Scientist: A leucine in one of the target's loops catches the eye, lying against the binder's second helix. The target is a carboxypeptidase regulatory-like domain-containing protein from a Planctomycetaceae bacterium, or possibly one domain of it.

Its sequence is: MKKLHCFILFFSLTAFLGCGGKYPLTGKVTFSDDGSPIPECIVFFVKDTFLAQGNVIKADGTYLVGSTGLKDGLPPGEYQVYIAGAQNVTTTPQGENIYTSQIDDKYRSVETSGLAFTVDGKKRRFDIQLDRAPQTGK

The starting 76-residue minibinder is: DERRRRRRRRRRRLNLMLEDKLDFIEERAKNEEEKRRLLREAFEYLKEQVRELLDDDEEAREMIQRMGEIFRAAAA

The two are predicted to dock like this:
């Protein structure tokens, strides 16, 4: 199939760049209202079935992105982003941990987060501002 | 005391990454060959993360062993 062969060749060229072309990526995660840092979160980067993450490594909200290593960055491409963590924990008298979100739940899925980033070797920084969880009592 | 709280937070973070990677792979893998590849890659990343976050070599080794069992079971 010529179309399938073309897809394989195109993907192979991208793979060559990926082998030598992973780009460093860092940034800060902060609350959108006051710019305060969000130190207890994980930033996930998704492209098709590829998943990478940025762990927040500093109290100021700074994260470093790793895919197969801790700091090796990302291959080029367009990524959708979602956020894990950023939770308050309360322990019940029974010893159970209850987690409540510090950020809006829309950030928990690539379908609702509205967060995206393109890796092309030019931008090495992606700062993320997240809305706080709504204070509607729940 | 503060060391114990930091250790608990680090273990929590590692468990979040483990659970999230497993859920992602289960949801998105297109076939068994891709699932096994994705599980292997996730395990390699988490091994490095465990070594980075856990200072105690025995604790790190035990967690890596437990994670390996979990990934192997998921690949079965």
């Amino acid at each position: 199939m010529k179309k399938l062969h073309c897809f394989i060749l195109f993907f192979s060229l991208t793979a060559f760049l990926g082998c030598g072309g992973k780009y460093p990526l860092t940034g800060k995660v902060t609350f959108s209202d006051d710019g305060s840092p969000i130190p207890e979160c994980i930033v996930f980067f998704v492209k098709d079935t590829f998943l990478a993450q940025g762990n927040v490594i500093k109290a100021d909200g700074t994260y470093l992105v790793g895919s197969t290593g801790l700091k090796d960055g990302l291959p080029p491409g367009e990524y959708q982003v979602y956020i894990a963590g950023a939770q308050n924990v309360t322990t019940t008298p029974q010893g159970e941990n209850i987690y409540t979100s510090q950020i809006d739940d829309k950030y928990r899925s690539v379908e609702t987060s509205g967060l995206a980033f393109t890796v092309d070797g030019k931008k090495r920084r992606f700062d993320i501002q997240l809305d706080r969880a709504p204070q509607t009592g729940k | 005391d503060e060391r114990r709280r930091r250790r608990r937070r680090r273990r929590r973070r590692l468990n979040l990454m483990l659970e999230d990677k497993l859920d992602f792979i289960e949801e998105r893998a297109k076939n068994e060959e891709e699932k096994r590849r994705l599980l292997r890659e996730a395990f390699e990343y988490l091994k490095e993360q465990v070594r980075e976050l856990l200072d105690d070599d025995e604790e790190a080794r035990e967690m890596i062993q437990r994670m390996g069992e979990i990934f192997r079971a998921a690949a079965a």

Colleague: That is target Leu70. All structures and effects here are computed expectations, not measurements, and real binding may differ. Each variant is compared with the template, the best design so far.

Scientist: On the binder's first helix, Lys21 hydrogen-bonds to target Gln53. What does Lys21→Arg do?

Colleague: It brings a large predicted gain and becomes the template. Arginine keeps that bond and also rests on target Leu51, probably because its flat guanidinium group can cover a nonpolar surface while donating hydrogen bonds. Contacts shift elsewhere too, with binder Tyr45 reaching target Ser67 and Thr68.

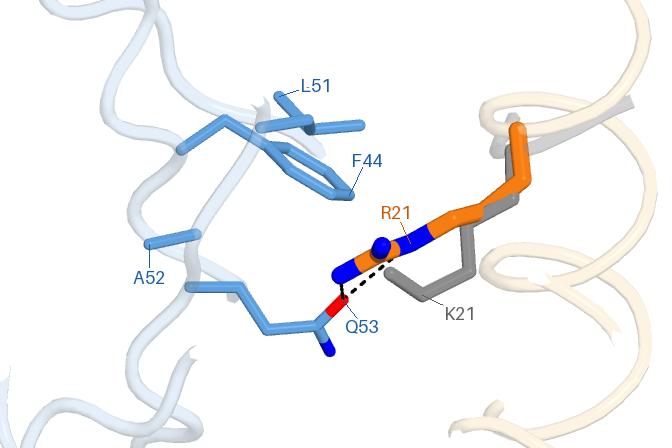
Lys21→Arg, with the old side chain gray, the new one orange, and target Phe44, Leu51, Ala52 and Gln53 blue. In every panel, a dashed line is a polar contact in that particular model; a bond that most other predictions lack is treated as absent in the text.

Scientist: In this template, binder Arg13 lies against target Ile57. What about Arg13→Met?

Colleague: Predicted binding is stronger, so the template now carries both swaps. Methionine keeps the Ile57 contact and adds target Glu40, Cys41 and Ile42. A flexible, uncharged chain likely suits the two isoleucines better than a charged one.

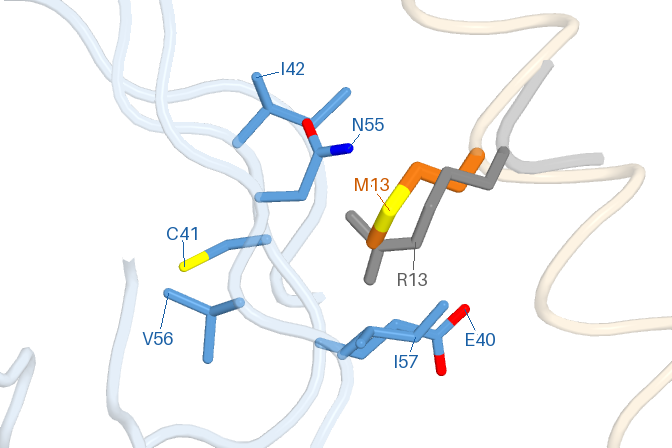
Arg13→Met among target Glu40, Cys41, Ile42 and Ile57.

Scientist: Further along, binder Phe24 covers target Val46, Thr49, Phe50 and Leu51. How does Phe24→His fare?

Colleague: It comes out about level in the prediction, so phenylalanine stays. Histidine loses Val46 and Phe50 but hydrogen-bonds to the Thr49 backbone, which may offset the smaller nonpolar contact.

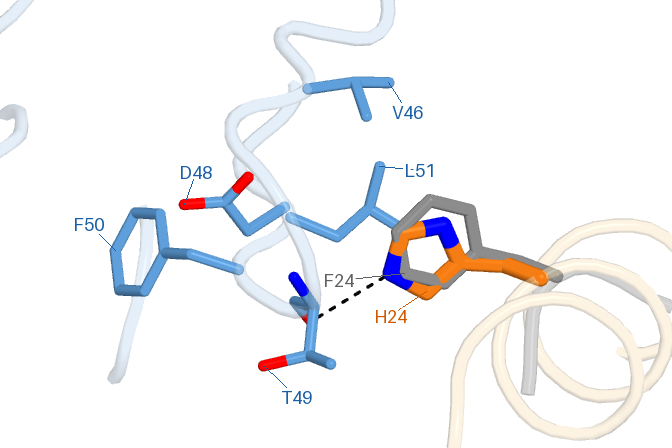
Phe24→His beside target Val46, Thr49, Phe50 and Leu51.

Scientist: Binder Arg10 also touches target Ile57. And Arg10→Ile?

Colleague: Predicted binding hardly moves, and the template stands. The new isoleucine finds no steady partner. Target Ile57 loses binder Met13 but picks up binder Leu53, perhaps an even trade.

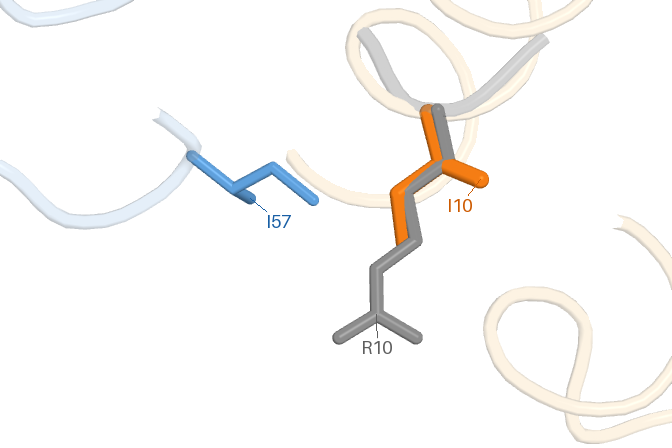
Arg10→Ile with target Ile57.

Scientist: Binder Met17, on the first helix, sits against target Ile42 and Gln53. What happens with Met17→Val?

Colleague: There is no clear predicted gain or loss, and methionine remains. Valine reaches both partners, suggesting that a short nonpolar side chain is enough.

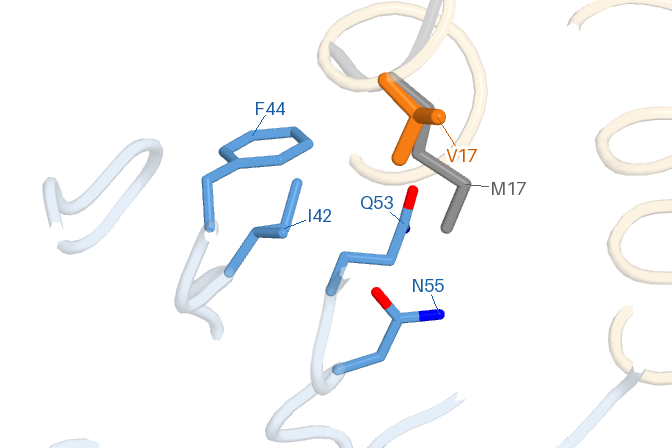
Met17→Val near target Ile42 and Gln53.

Scientist: And Met17→His, starting from those same contacts?

Colleague: That variant comes out far behind in the prediction and is dropped. Histidine hydrogen-bonds to target Gln53 and meets Phe44, but leaves Ile42, while binder Asp20 loses its own contact with Phe44. Methionine and valine both cover Ile42, so a rigid, polar ring probably fits this spot poorly.

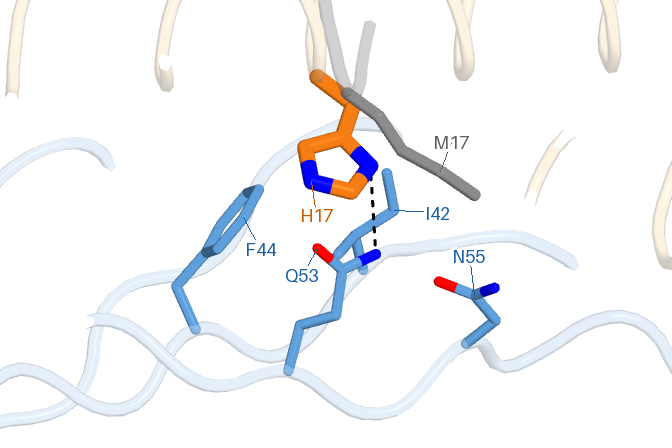
Met17→His near target Ile42, Phe44 and Gln53.

Scientist: On the second helix, binder Glu52 leans on target Leu70. Does Glu52→Asp matter?

Colleague: Predicted binding is much the same, so the template keeps glutamate. Aspartate still touches Leu70, and the extra methylene seems dispensable.

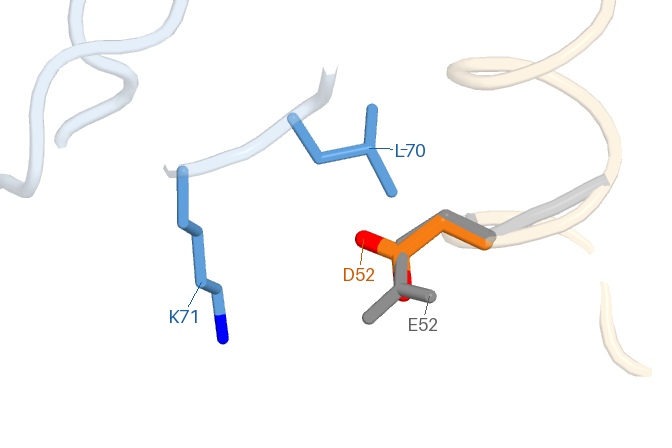
Glu52→Asp beside target Leu70 and Lys71.

Scientist: Binder Gln49 touches that leucine too, and hydrogen-bonds to target Asn55. What comes of Gln49→Tyr?

Colleague: A large predicted loss, so glutamine stays. Tyrosine contacts target Gln53, Asn55 and Leu70 and bonds to the backbone of Gln53 and Gly66, but the hydrogen bond to Asn55 is gone. That bond may matter more than the additions, or the ring may be too bulky.

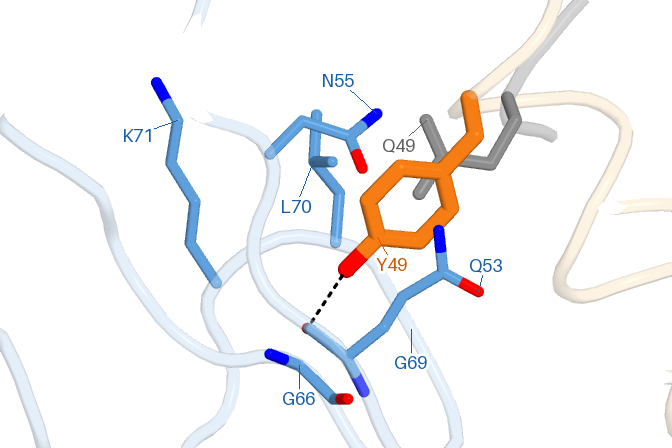
Gln49→Tyr among target Gln53, Asn55, Gly66 and Leu70.

Scientist: Earlier in that helix, binder Leu38 meets target Thr49. How about Leu38→Ile?

Colleague: The prediction is roughly a tie, leaving the template as it is. Isoleucine meets the same threonine, so the branching apparently matters little.

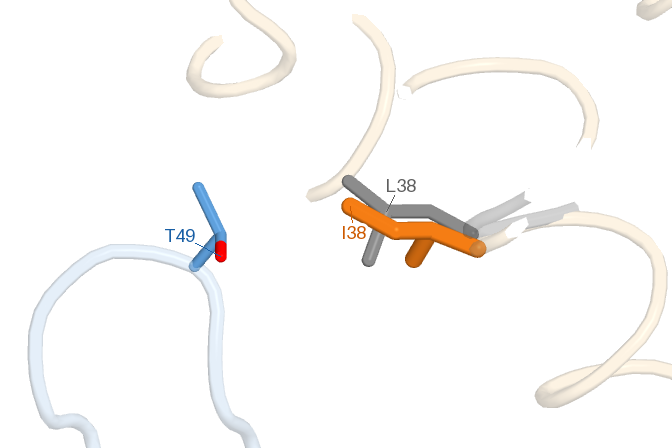
Leu38→Ile with target Thr49.

Scientist: Binder Glu48 is another neighbour of target Leu70. What does Glu48→Met change?

Colleague: Little in predicted binding, and it is not carried forward. Methionine touches target Gly69 as well as Leu70, but extra nonpolar surface against this loop seems to earn nothing.

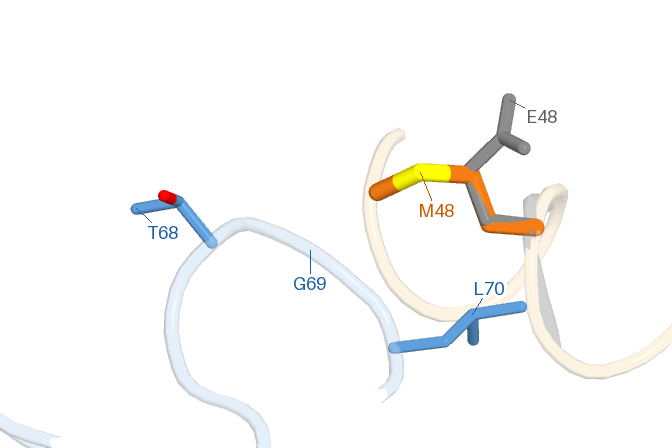
Glu48→Met beside target Thr68, Gly69 and Leu70.

Scientist: And the shorter, polar Glu48→Asn, at that same Leu70 contact?

Colleague: It is level in the prediction too, so glutamate remains. Asparagine still rests on Leu70. With acidic, nonpolar and amide side chains faring alike, this contact looks undemanding.

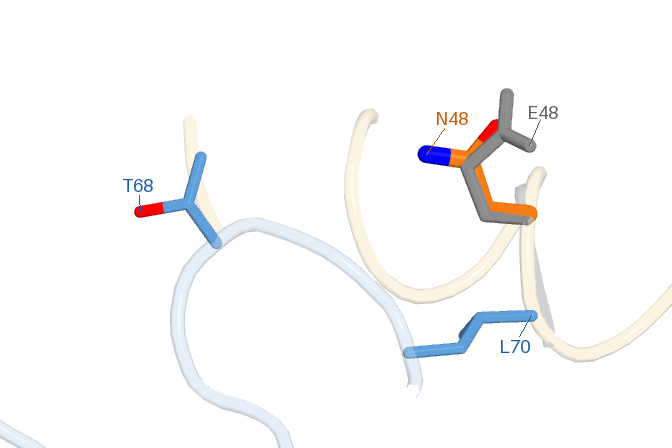
Glu48→Asn beside target Thr68 and Leu70.

Scientist: Back where binder Leu38 touches target Thr49, what about Leu38→Tyr?

Colleague: Predicted binding holds steady, and the template keeps leucine. Tyrosine retains the contact and adds a hydrogen bond to Thr49, which may merely replace bonds to water.

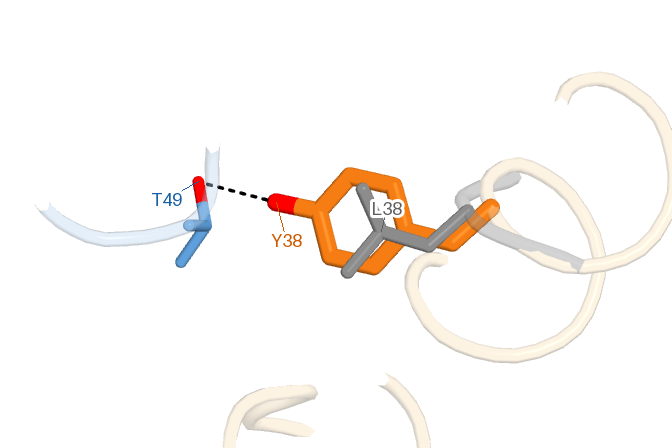
Leu38→Tyr with target Thr49.

Scientist: Binder Tyr45, on the second helix, lies across target Gln53, Ser67 and Thr68. How does Tyr45→Ile do?

Colleague: It comes out neither ahead nor behind in the prediction, and tyrosine stays. Isoleucine keeps only Thr68, suggesting that the ring's wider reach is not essential.

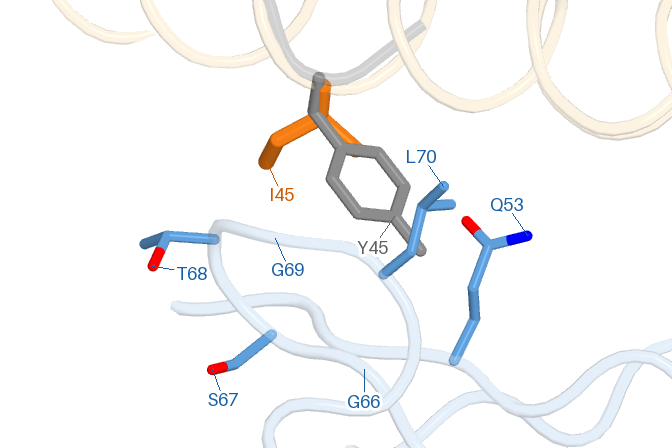
Tyr45→Ile near target Gln53, Ser67 and Thr68.

Scientist: On the same helix, binder Glu34 just grazes target Thr49. And Glu34→Gln?

Colleague: The swap is predicted to be neutral and is not kept. Glutamine's contact is just as faint, so the negative charge probably contributes little.

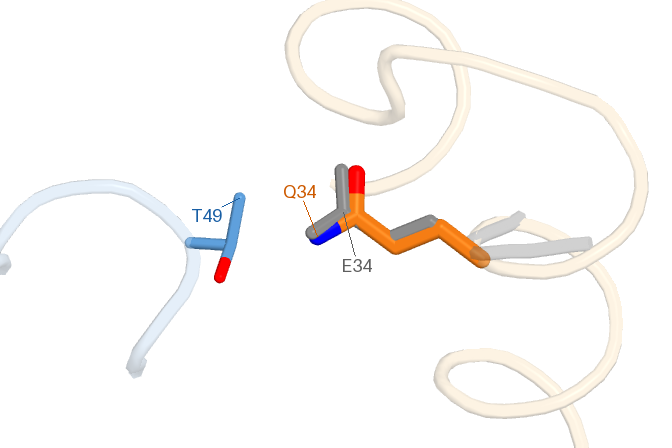
Glu34→Gln with target Thr49.

Scientist: On the first helix, binder Glu27 sits near target Glu111, negative beside negative. What does Glu27→Tyr do?

Colleague: Predicted binding is about unchanged, as is expected of a minor contact, and the template stands. Tyrosine removes the like-charge pairing but makes no lasting contact. Water may already screen the repulsion.

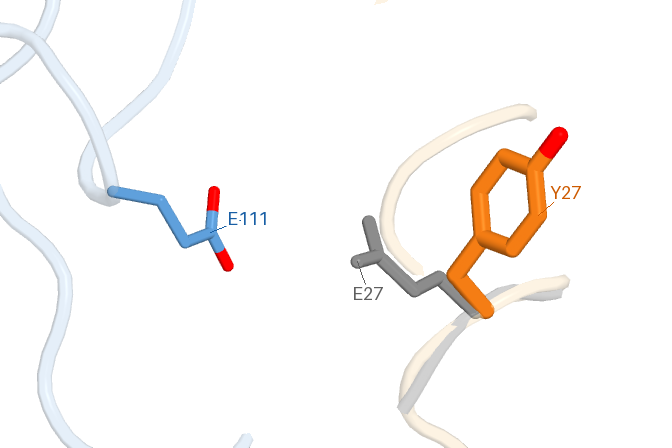
Glu27→Tyr with target Glu111.

Scientist: Returning to binder Tyr45, over target Gln53, Ser67 and Thr68, what about Tyr45→Trp?

Colleague: That is predicted to weaken binding greatly, so it is dropped. Tryptophan rests on Gln53 and Thr68 and hydrogen-bonds to the target backbone at Ser67 and Gly69. However, binder Met17 loses target Gln53, and binder Leu38 loses target Thr49. Since tyrosine and isoleucine are both tolerated, the larger ring may shift how the helices sit.

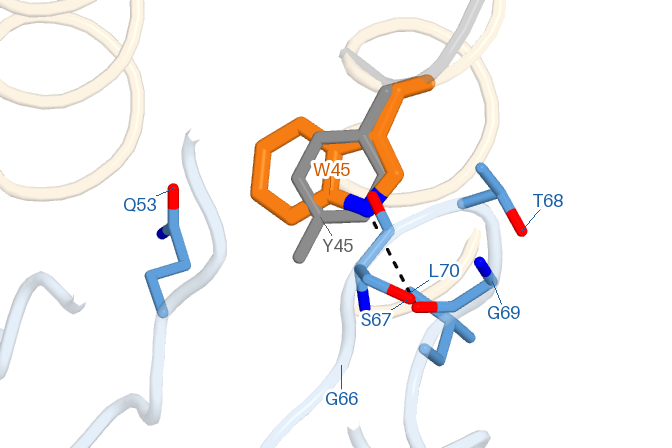
Tyr45→Trp near target Gln53, Ser67, Thr68 and Gly69.

Scientist: Glu34→Lys reverses the binder's charge where it brushes target Thr49. What follows?

Colleague: No appreciable predicted change, so glutamate remains. Lysine settles more fully against Thr49, yet negative, neutral and positive residues all fare alike, which suggests a peripheral position.

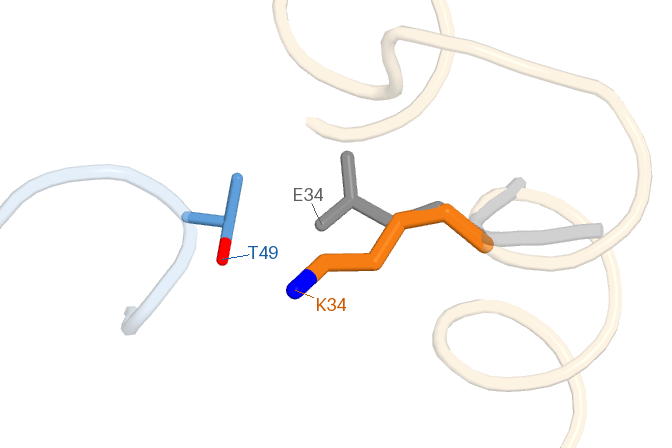
Glu34→Lys with target Thr49.

Scientist: Binder Asp20, on the first helix, touches target Phe44 and hydrogen-bonds to target Tyr82. How does Asp20→Phe fare?

Colleague: It roughly matches the template in the prediction and is not adopted. The ring lies against target Phe44, Leu51 and Tyr82, and that packing may just repay the lost hydrogen bond.

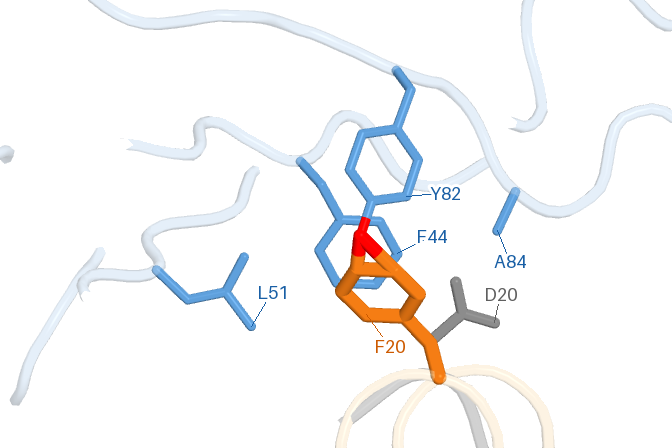
Asp20→Phe among target Phe44, Leu51, Tyr82 and Ala84.

Scientist: Which design is best overall?

Colleague: The one carrying Lys21→Arg and Arg13→Met. Its predicted binding is far stronger than the starting design's, and its interface is modelled with confidence.

Its sequence is: DERRRRRRRRRRMLNLMLEDRLDFIEERAKNEEEKRRLLREAFEYLKEQVRELLDDDEEAREMIQRMGEIFRAAAA

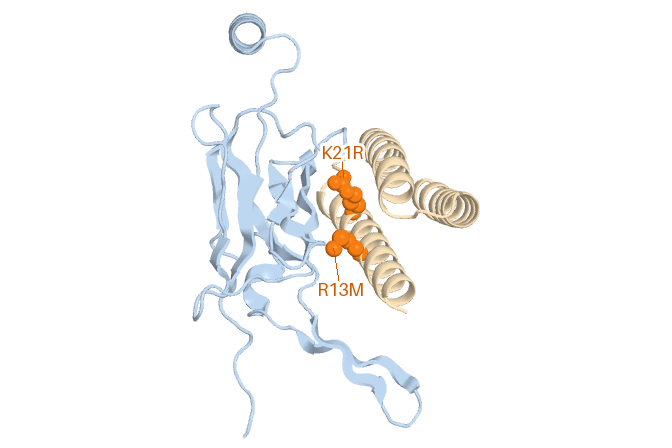
The whole final complex, with the target pale blue, the binder pale orange, and binder Met13 and Arg21 as orange spheres.

Scientist: So what does this target want from a binder?

Colleague: On the binder's first helix, the predictions favor arginine at 21, spanning target Leu51 and Gln53, and methionine at 13, against target Ile42 and Ile57. They favor a nonpolar residue at 17, either methionine or valine. Positions 20 and 24 seem able to trade hydrogen bonding for packing.

On the second helix, they favor glutamine at 49, bonded to target Asn55, and tyrosine or isoleucine at 45. Binder positions 10, 27, 34, 38, 48 and 52 appear indifferent to the swaps tried.

They argue against histidine at 17, tyrosine at 49 and tryptophan at 45. Each puts a new ring against target Gln53, and each is predicted to bind much more weakly despite forming new hydrogen bonds. Around that glutamine, fit appears to matter more than added contacts.